Interviewer: The target is the lipoyl-binding domain of the acetyltransferase component of bovine pyruvate dehydrogenase complex: HMQVLLPALSPTMTMGTVQRWEKKVGEKLNEGDLLAEIETDKATIGFEVQEEGYLAKILIPEGTRDVPLGTPLCIIV

The starting design is a 93-residue helical minibinder: SSVKDELYDLLDEMEEAVDEGDEEKFEKYAKQFALKYLRAELGPGSPEIEAKAEAFVNELMGYMREKDRDKRIRILKYRIRNLKKIVEAMEDR

Backbone model:
Amino acid sequence: HMQVLLPALSPTMTMGTVQRWEKKVGEKLNEGDLLAEIETDKATIGFEVQEEGYLAKILIPEGTRDVPLGTPLCIIV
Amino acid sequence: SSVKDELYDLLDEMEEAVDEGDEEKFEKYAKQFALKYLRAELGPGSPEIEAKAEAFVNELMGYMREKDRDKRIRILKYRIRNLKKIVEAMEDR
């Protein structure tokens, strides 16, 4: 299994808000699929999955604000 | 040209480096992008600029060293696309 971490999407970013999950637990993931919408200090960015697999668990619920960089967002199997 | 135009140009150079697999070129332009972006957003004399630029570039360089060429290109172009959205949202100067 694999944890997906929140990366620094810009040089000024220190945290983000998980606005919305676009996939449900159990759903098949293909590379490039839209996984979530992340609000940053400048823009809302579509967070795309870069691996194939299945969404096994959401660790950070949608609506969670001020999520620090490096926080595990979900688990893919 | 504006600061945003210059930032877009740097992102284009980074993307070209990704296509070429040129790690040195990518790092050069990624550092120039990070420094210019941080100077614009934080002010040119801000003491944290160098450290923030280094941290951002180091993260990207981790992906540039991915051995699977297709995966490397996909991840880095996705990150560059996101940076273009970030630049688009900057105030004009």

Where do they meet?

Designer: Binder helices 2 and 3 face the target loop around Pro11 and Thr12, while helix 4 follows the target strand from Ile45 to Glu48. All structures and binding changes here are computed, not measured.

Interviewer: Binder Ile73, on helix 4, makes no lasting target contact. Is Ile73→Val an upgrade or a downgrade?

Designer: Neither; a predicted sideways move. Valine also stays clear of the target, and the mutation is dropped.

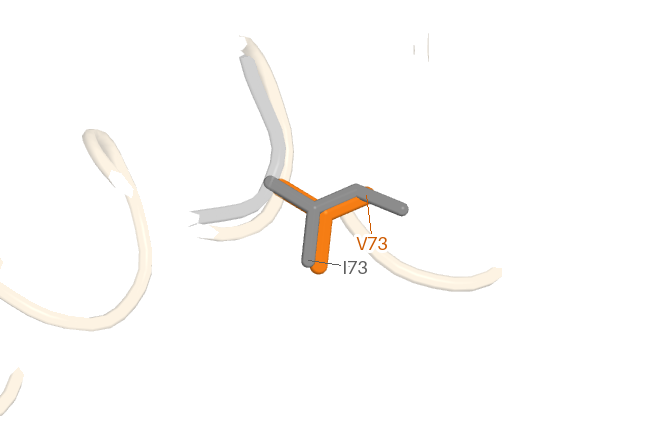
Ile73→Val, old side chain gray and new orange, with no target residue (blue elsewhere) near enough to draw. Only one of the repeated predictions is pictured each time, with dashes for its possible hydrogen bonds; a bond that most other predictions lack is treated as absent in the text.

Interviewer: Binder Lys71, on helix 4, forms a salt bridge with target Glu51. Does Lys71→His weaken binding?

Designer: No, predicted binding looks unaffected. Histidine hydrogen-bonds to the target's Gln50 backbone, perhaps offsetting the lost bridge. Lysine stays.

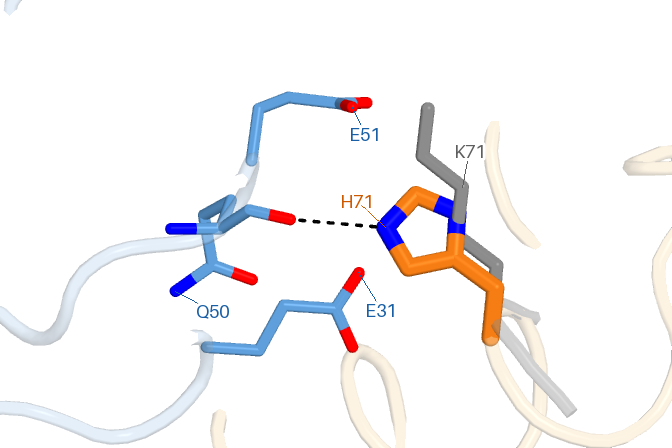
Lys71→His beside target Glu31, Gln50 and Glu51.

Interviewer: Binder Lys52 grazes target Pro11 and Thr14, Ile75 touches target Gln50, and Tyr78 hydrogen-bonds to the target backbone at Gly46 and Glu48. What would you anticipate from Lys52→Arg/Ile75→Val/Tyr78→Phe?

Designer: A predicted decline. Arginine bonds to the target's Pro11 and Thr12 backbone, valine retains Gln50, and phenylalanine lies against target Phe47 and Glu48 without tyrosine's hydrogen bonds. No single mutation can be blamed.

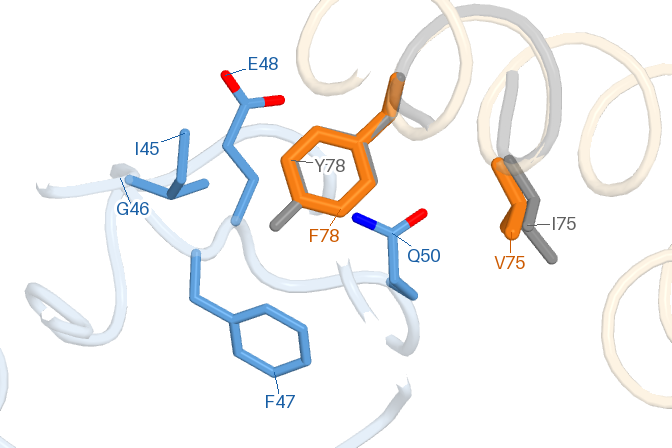
Tyr78→Phe and Ile75→Val beside target Ile45 to Glu48 and Gln50.

Interviewer: Binder Glu59, on helix 3, only brushes target Pro7 and Ala8. How does Glu59→Gln/Ile73→Val change affinity?

Designer: Probably leaves it unchanged, by prediction. Glutamine's contact is equally faint and valine makes none, so the starting design stands.

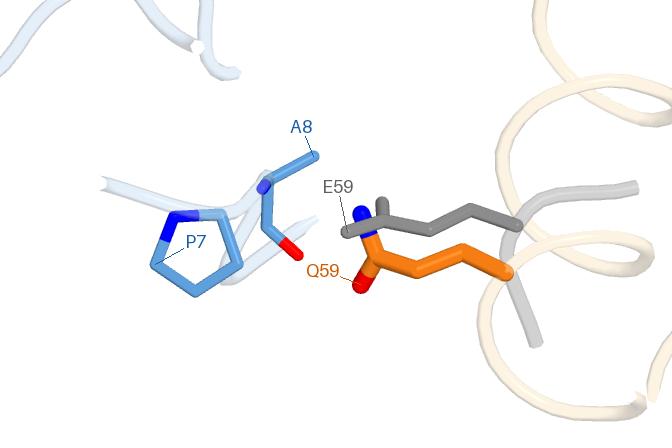
Glu59→Gln beside target Pro7 and Ala8.

Interviewer: Could Tyr78→His, replacing the tyrosine bonded to the target strand, cost the binder some grip?

Designer: Yes, the modelled grip loosens. Histidine touches target Phe47, Glu48 and Gln50 and keeps one backbone bond, to Glu48. A smaller, more polar ring may suit this surface less well.

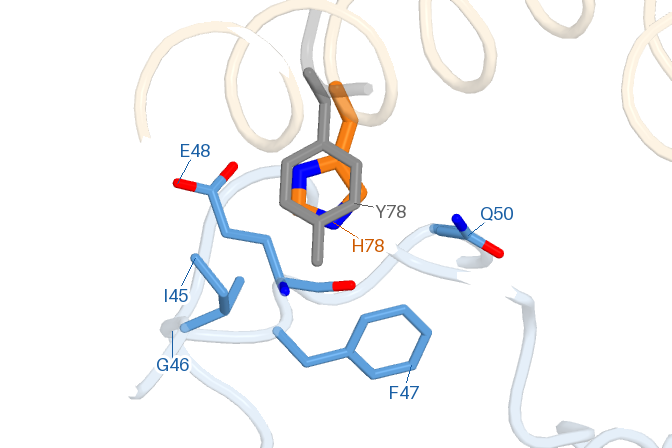
Tyr78→His beside target Ile45 to Glu48 and Gln50.

Interviewer: Binder Leu38 and Phe56 both rest on target Pro11, with Phe56 also reaching Ser10. Is Leu38→Tyr/Phe56→Asn an upgrade or a downgrade?

Designer: A large predicted downgrade. Tyrosine contacts target Pro11 and Thr12, adding a backbone bond, but asparagine hardly reaches Pro11. Losing nonpolar cover over the proline may matter, though neither mutation is isolated.

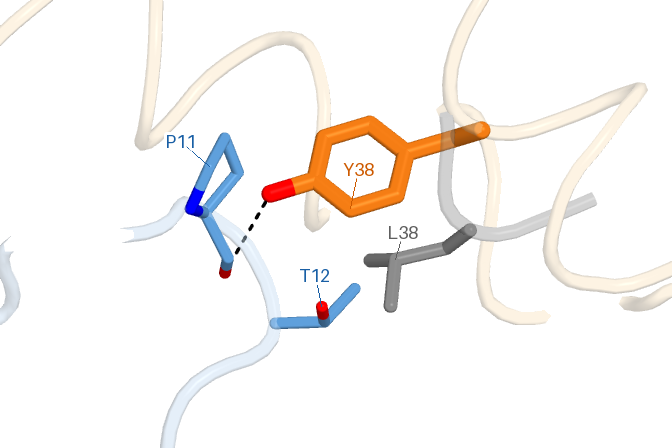
Leu38→Tyr beside target Pro11 and Thr12.

Interviewer: Binder Ile49 and Asp70, on helices 3 and 4, lie outside the interface. Does Ile49→Thr/Asp70→Ala weaken binding?

Designer: No, computed binding is about the same. Neither replacement engages the target, and neither is kept.

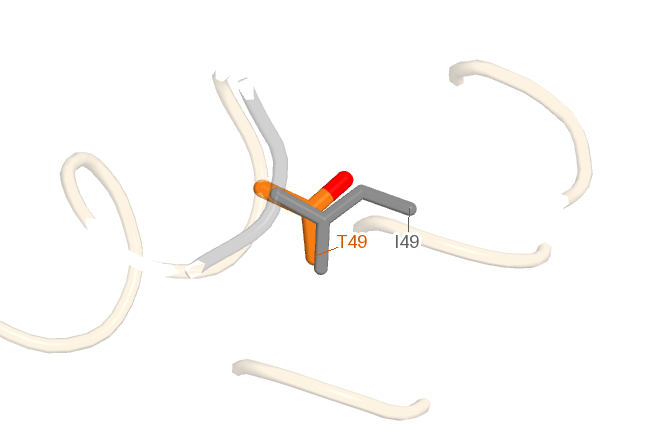
Ile49→Thr, with no target residue close enough to draw.

Interviewer: What would you anticipate from Tyr78→Leu, which removes the binder's ring from target Glu48?

Designer: A decline in predicted binding. Leucine still touches Glu48 but makes neither backbone bond. Hydrophobicity alone seems insufficient here.

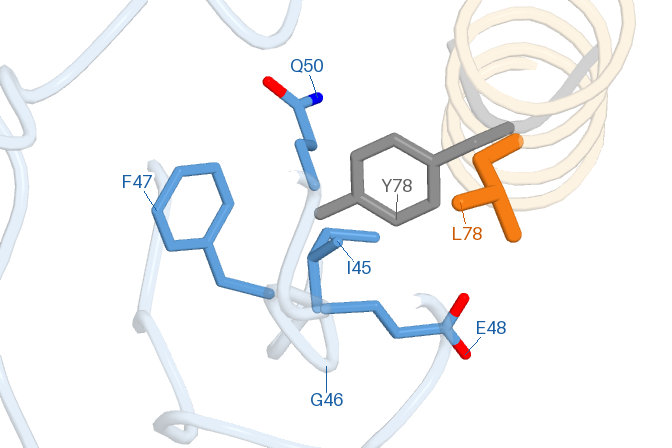
Tyr78→Leu beside target Ile45 to Glu48 and Gln50.

Interviewer: Binder Arg79, on helix 4, hydrogen-bonds to the target's Ala8 backbone. How does Arg79→Gln change affinity?

Designer: The prediction is that it rises, making this the best design so far. Glutamine only skims target Leu9, but binder Glu59 now bonds to the Ala8 backbone and binder Phe56 settles against Ala8. The shorter side chain may make room for its neighbours.

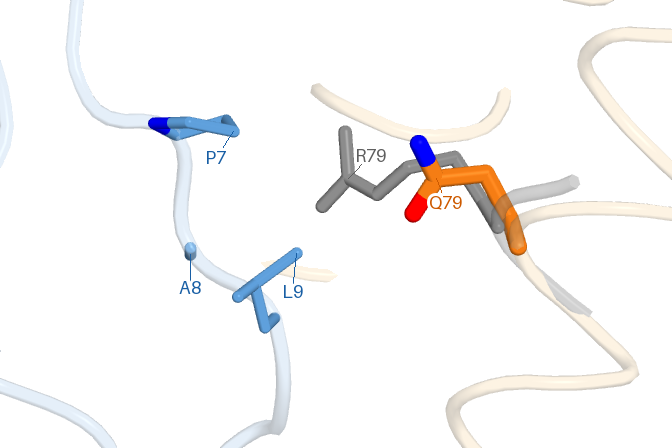
Arg79→Gln beside target Pro7, Ala8 and Leu9.

Interviewer: In that design, binder Ala34 grazes target Pro11, Lys71 engages target Gln50 and Glu51, and Tyr78 holds the strand. Could Ala34→Phe/Lys71→Tyr/Tyr78→Gln cost some grip?

Designer: Yes, the predicted grip loosens greatly. The binder cannot be placed reliably, so contacts offer no explanation.

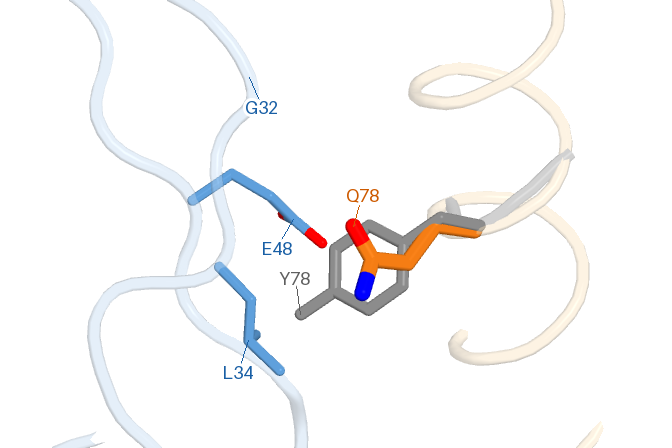
Tyr78→Gln, with the old binder overlaid on the new pose, beside target Gly32, Leu34 and Glu48.

Interviewer: Binder Tyr37, on helix 2, covers target Pro11 and Thr12 and hydrogen-bonds to the latter. Is Tyr37→His an upgrade or a downgrade?

Designer: A predicted downgrade. Histidine keeps only Pro11, and the binder's new contacts with target Ala8 disappear. Those losses together may explain it.

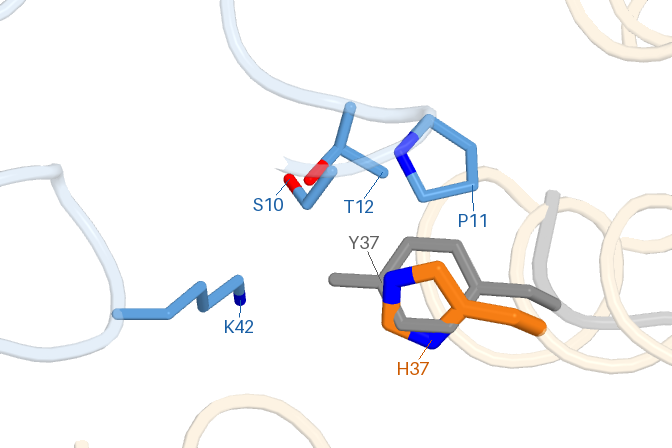
Tyr37→His beside target Ser10, Pro11, Thr12 and Lys42.

Interviewer: Binder Phe56 spans target Ala8, Ser10 and Pro11, with Ala34 near that proline and Lys71 paired with target Glu51. Does Ala34→Leu/Phe56→Leu/Lys71→Arg weaken binding?

Designer: Yes, it is predicted to. Both leucines touch only Pro11, while arginine adds a salt bridge to target Glu31. Reduced loop coverage may outweigh that gain, but the effects cannot be separated.

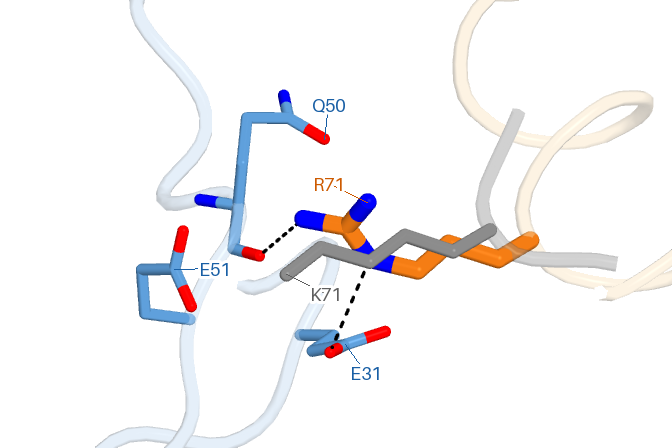
Lys71→Arg beside target Glu31, Gln50 and Glu51.

Interviewer: On helix 4, binder Ile75 meets target Gln50 and Asn82 meets target Ile45. What would you anticipate from Ile75→Val/Asn82→Val?

Designer: A slight predicted improvement, and both carry forward. Val75 keeps its contact, Val82 touches target Leu9 as well as Ile45, and binder Gln79 bonds to the Leu9 backbone. Valine plausibly suits those two nonpolar neighbours better than an amide does.

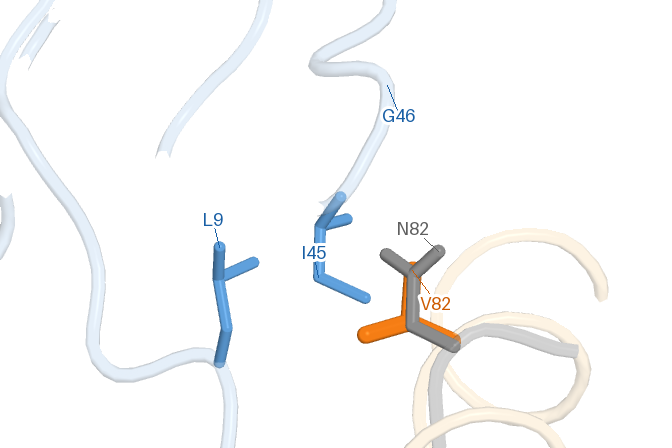
Asn82→Val beside target Leu9, Ile45 and Gly46.

Interviewer: Binder Ala34 and Lys52 skim target Pro11, while Val82 spans that nonpolar pair. How does Ala34→Ile/Lys52→Ala/Val82→Gln change affinity?

Designer: Predicted affinity falls sharply. No dependable bound arrangement emerges, so the cause remains open.

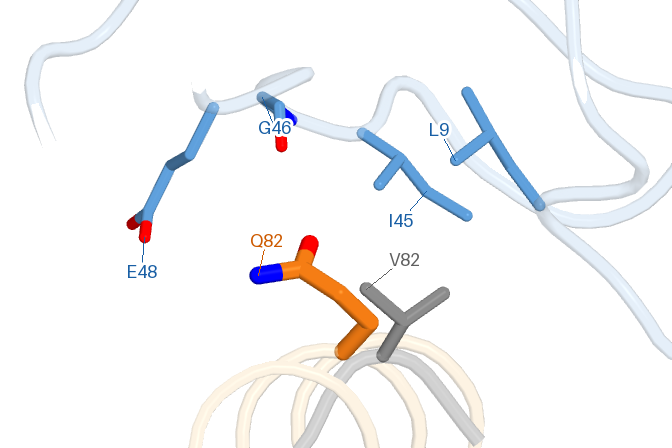
Val82→Gln beside target Leu9, Ile45, Gly46 and Glu48.

Interviewer: Binder Tyr37 holds target Pro11 and Thr12, Arg74 pairs with target Glu31, and Tyr78 bonds to the strand. Could Tyr37→Asn/Arg74→Lys/Tyr78→Gly cost some grip?

Designer: Yes, a great deal in the prediction. Lysine preserves the salt bridge, but asparagine keeps only Pro11 and glycine makes no lasting contact. Removing both rings is a plausible cause.

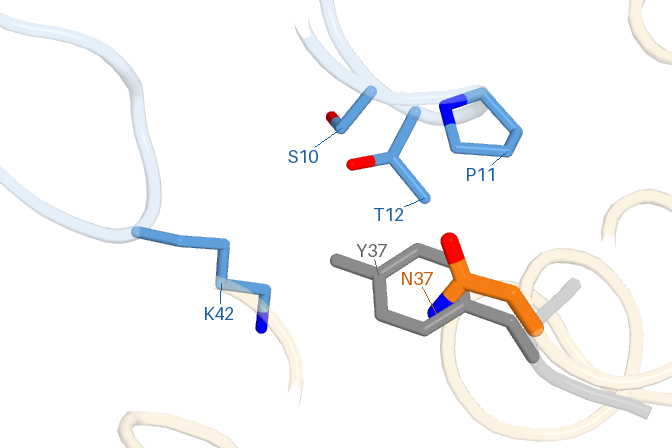
Tyr37→Asn beside target Ser10, Pro11, Thr12 and Lys42.

Interviewer: Binder Glu59 now just brushes target Pro7 and Ala8, Ile73 has no target partner, and Tyr78 retains its backbone bonds. Is Glu59→Gln/Ile73→Val/Tyr78→Phe an upgrade or a downgrade?

Designer: A slight predicted upgrade, and the best design so far. Gln59 rests on target Ala8 and bonds to its backbone, Phe78 lies against target Phe47 and Glu48, and Val73 stays clear. All three appear in earlier variants that bring no gain, so context seems to matter.

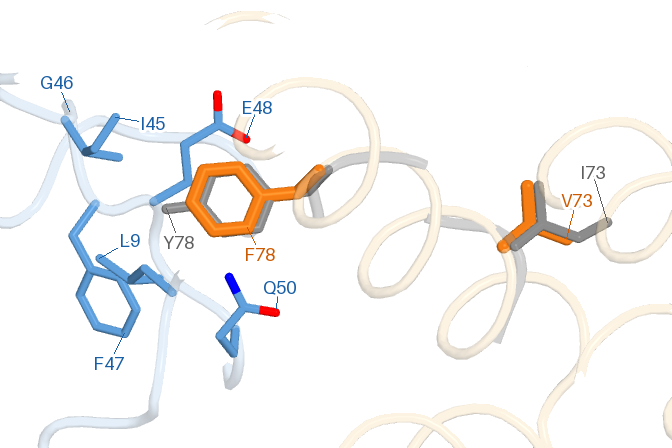
Tyr78→Phe and Ile73→Val, with target Leu9, Ile45 to Glu48 and Gln50.

Interviewer: Binder Val82 still touches target Leu9 and Ile45. Does reverting it, Val82→Asn, weaken binding?

Designer: Yes, predicted binding is far weaker. Asparagine keeps Ile45 and bonds to the target's Gly46 backbone, but loses Leu9, as does binder Gln79. This isolates position 82 and suggests that nonpolar packing is worth more than the added hydrogen bond.

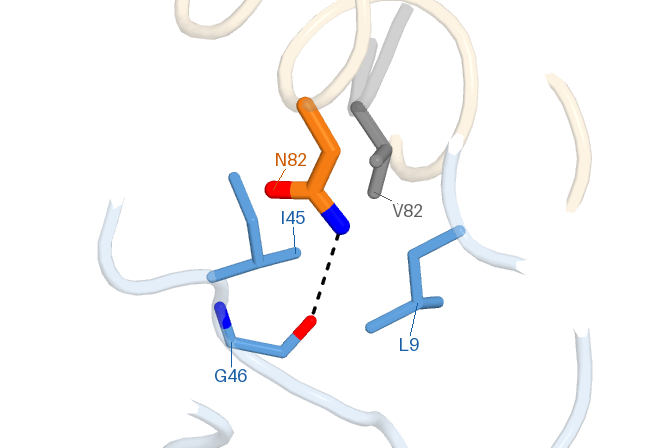
Val82→Asn beside target Leu9, Ile45 and Gly46.

Interviewer: Binder Tyr37 now covers target Pro11 and Thr12 without a hydrogen bond. What would you anticipate from Tyr37→Gln?

Designer: Essentially no predicted change, so tyrosine stays. Glutamine keeps only Pro11, as histidine does. Perhaps there is now less to lose, but the contacts do not settle why the two differ.

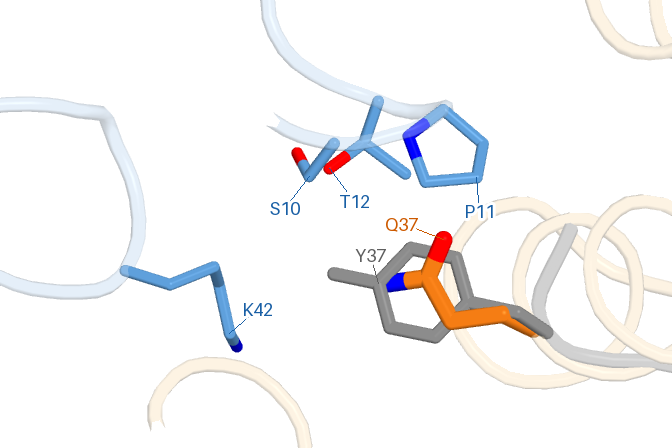
Tyr37→Gln beside target Ser10, Pro11, Thr12 and Lys42.

Interviewer: Binder Tyr8, on helix 1, is off the interface, while Tyr37 covers the target loop and Val82 links it to the strand. How does Tyr8→Phe/Tyr37→His/Val82→Asn change affinity?

Designer: It is expected to drop steeply. Phenylalanine makes no contact, histidine loses target Thr12, and asparagine again trades target Leu9 for a Gly46 backbone bond. Judging by its effect alone, Val82→Asn could explain much of this.

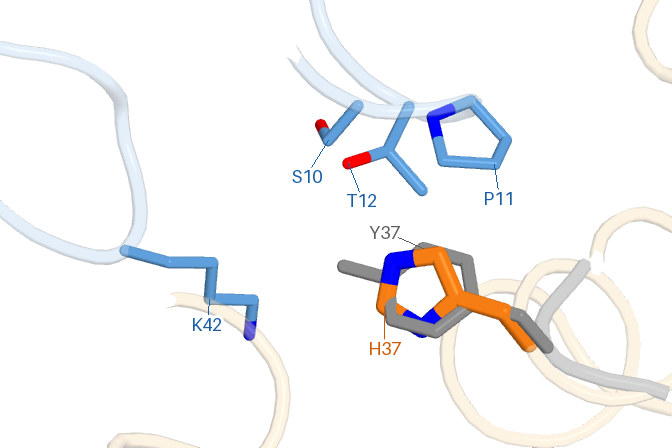
Tyr37→His beside target Ser10, Pro11, Thr12 and Lys42.

Interviewer: Which design is best overall?

Designer: The one carrying Glu59→Gln/Ile73→Val/Ile75→Val/Tyr78→Phe/Arg79→Gln/Asn82→Val, which has a confidently modelled interface and is predicted to bind far better than the start: SSVKDELYDLLDEMEEAVDEGDEEKFEKYAKQFALKYLRAELGPGSPEIEAKAEAFVNQLMGYMREKDRDKRVRVLKFQIRVLKKIVEAMEDR

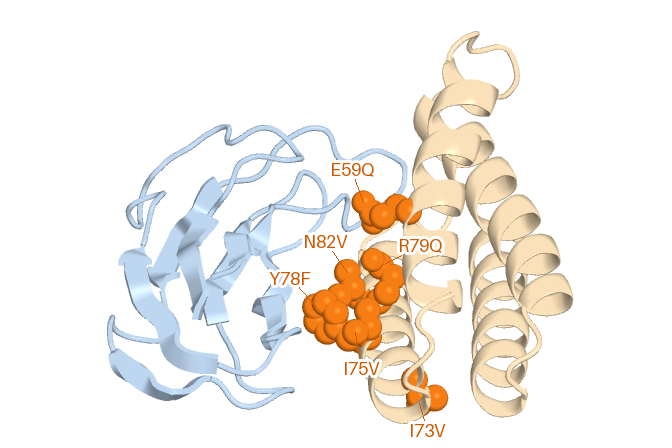
The final complex, target pale blue and binder pale orange, with changed side chains as orange spheres.

Interviewer: What does this target want from a binder?

Designer: The predictions favor valine at binder position 82, bridging target Leu9 and Ile45, and glutamine over arginine at 79, beside the loop backbone. At 78 they favor tyrosine or phenylalanine against the strand, with the hydroxyl dispensable in a suitable setting.

They also favor keeping the target's Pro11 loop covered by binder Phe56, Leu38 and Tyr37, although evidence for the first two comes from combined mutations and 37 tolerates glutamine. Binder Lys71, Arg74, Arg81 and Glu41 pair with target Glu51, Glu31, Glu48 and Lys42 respectively, but none of these bridges is shown to be essential.

The predictions argue against asparagine at 82, histidine or leucine at 78, histidine at 37 and, less certainly, shrinking Phe56 or enlarging Ala34.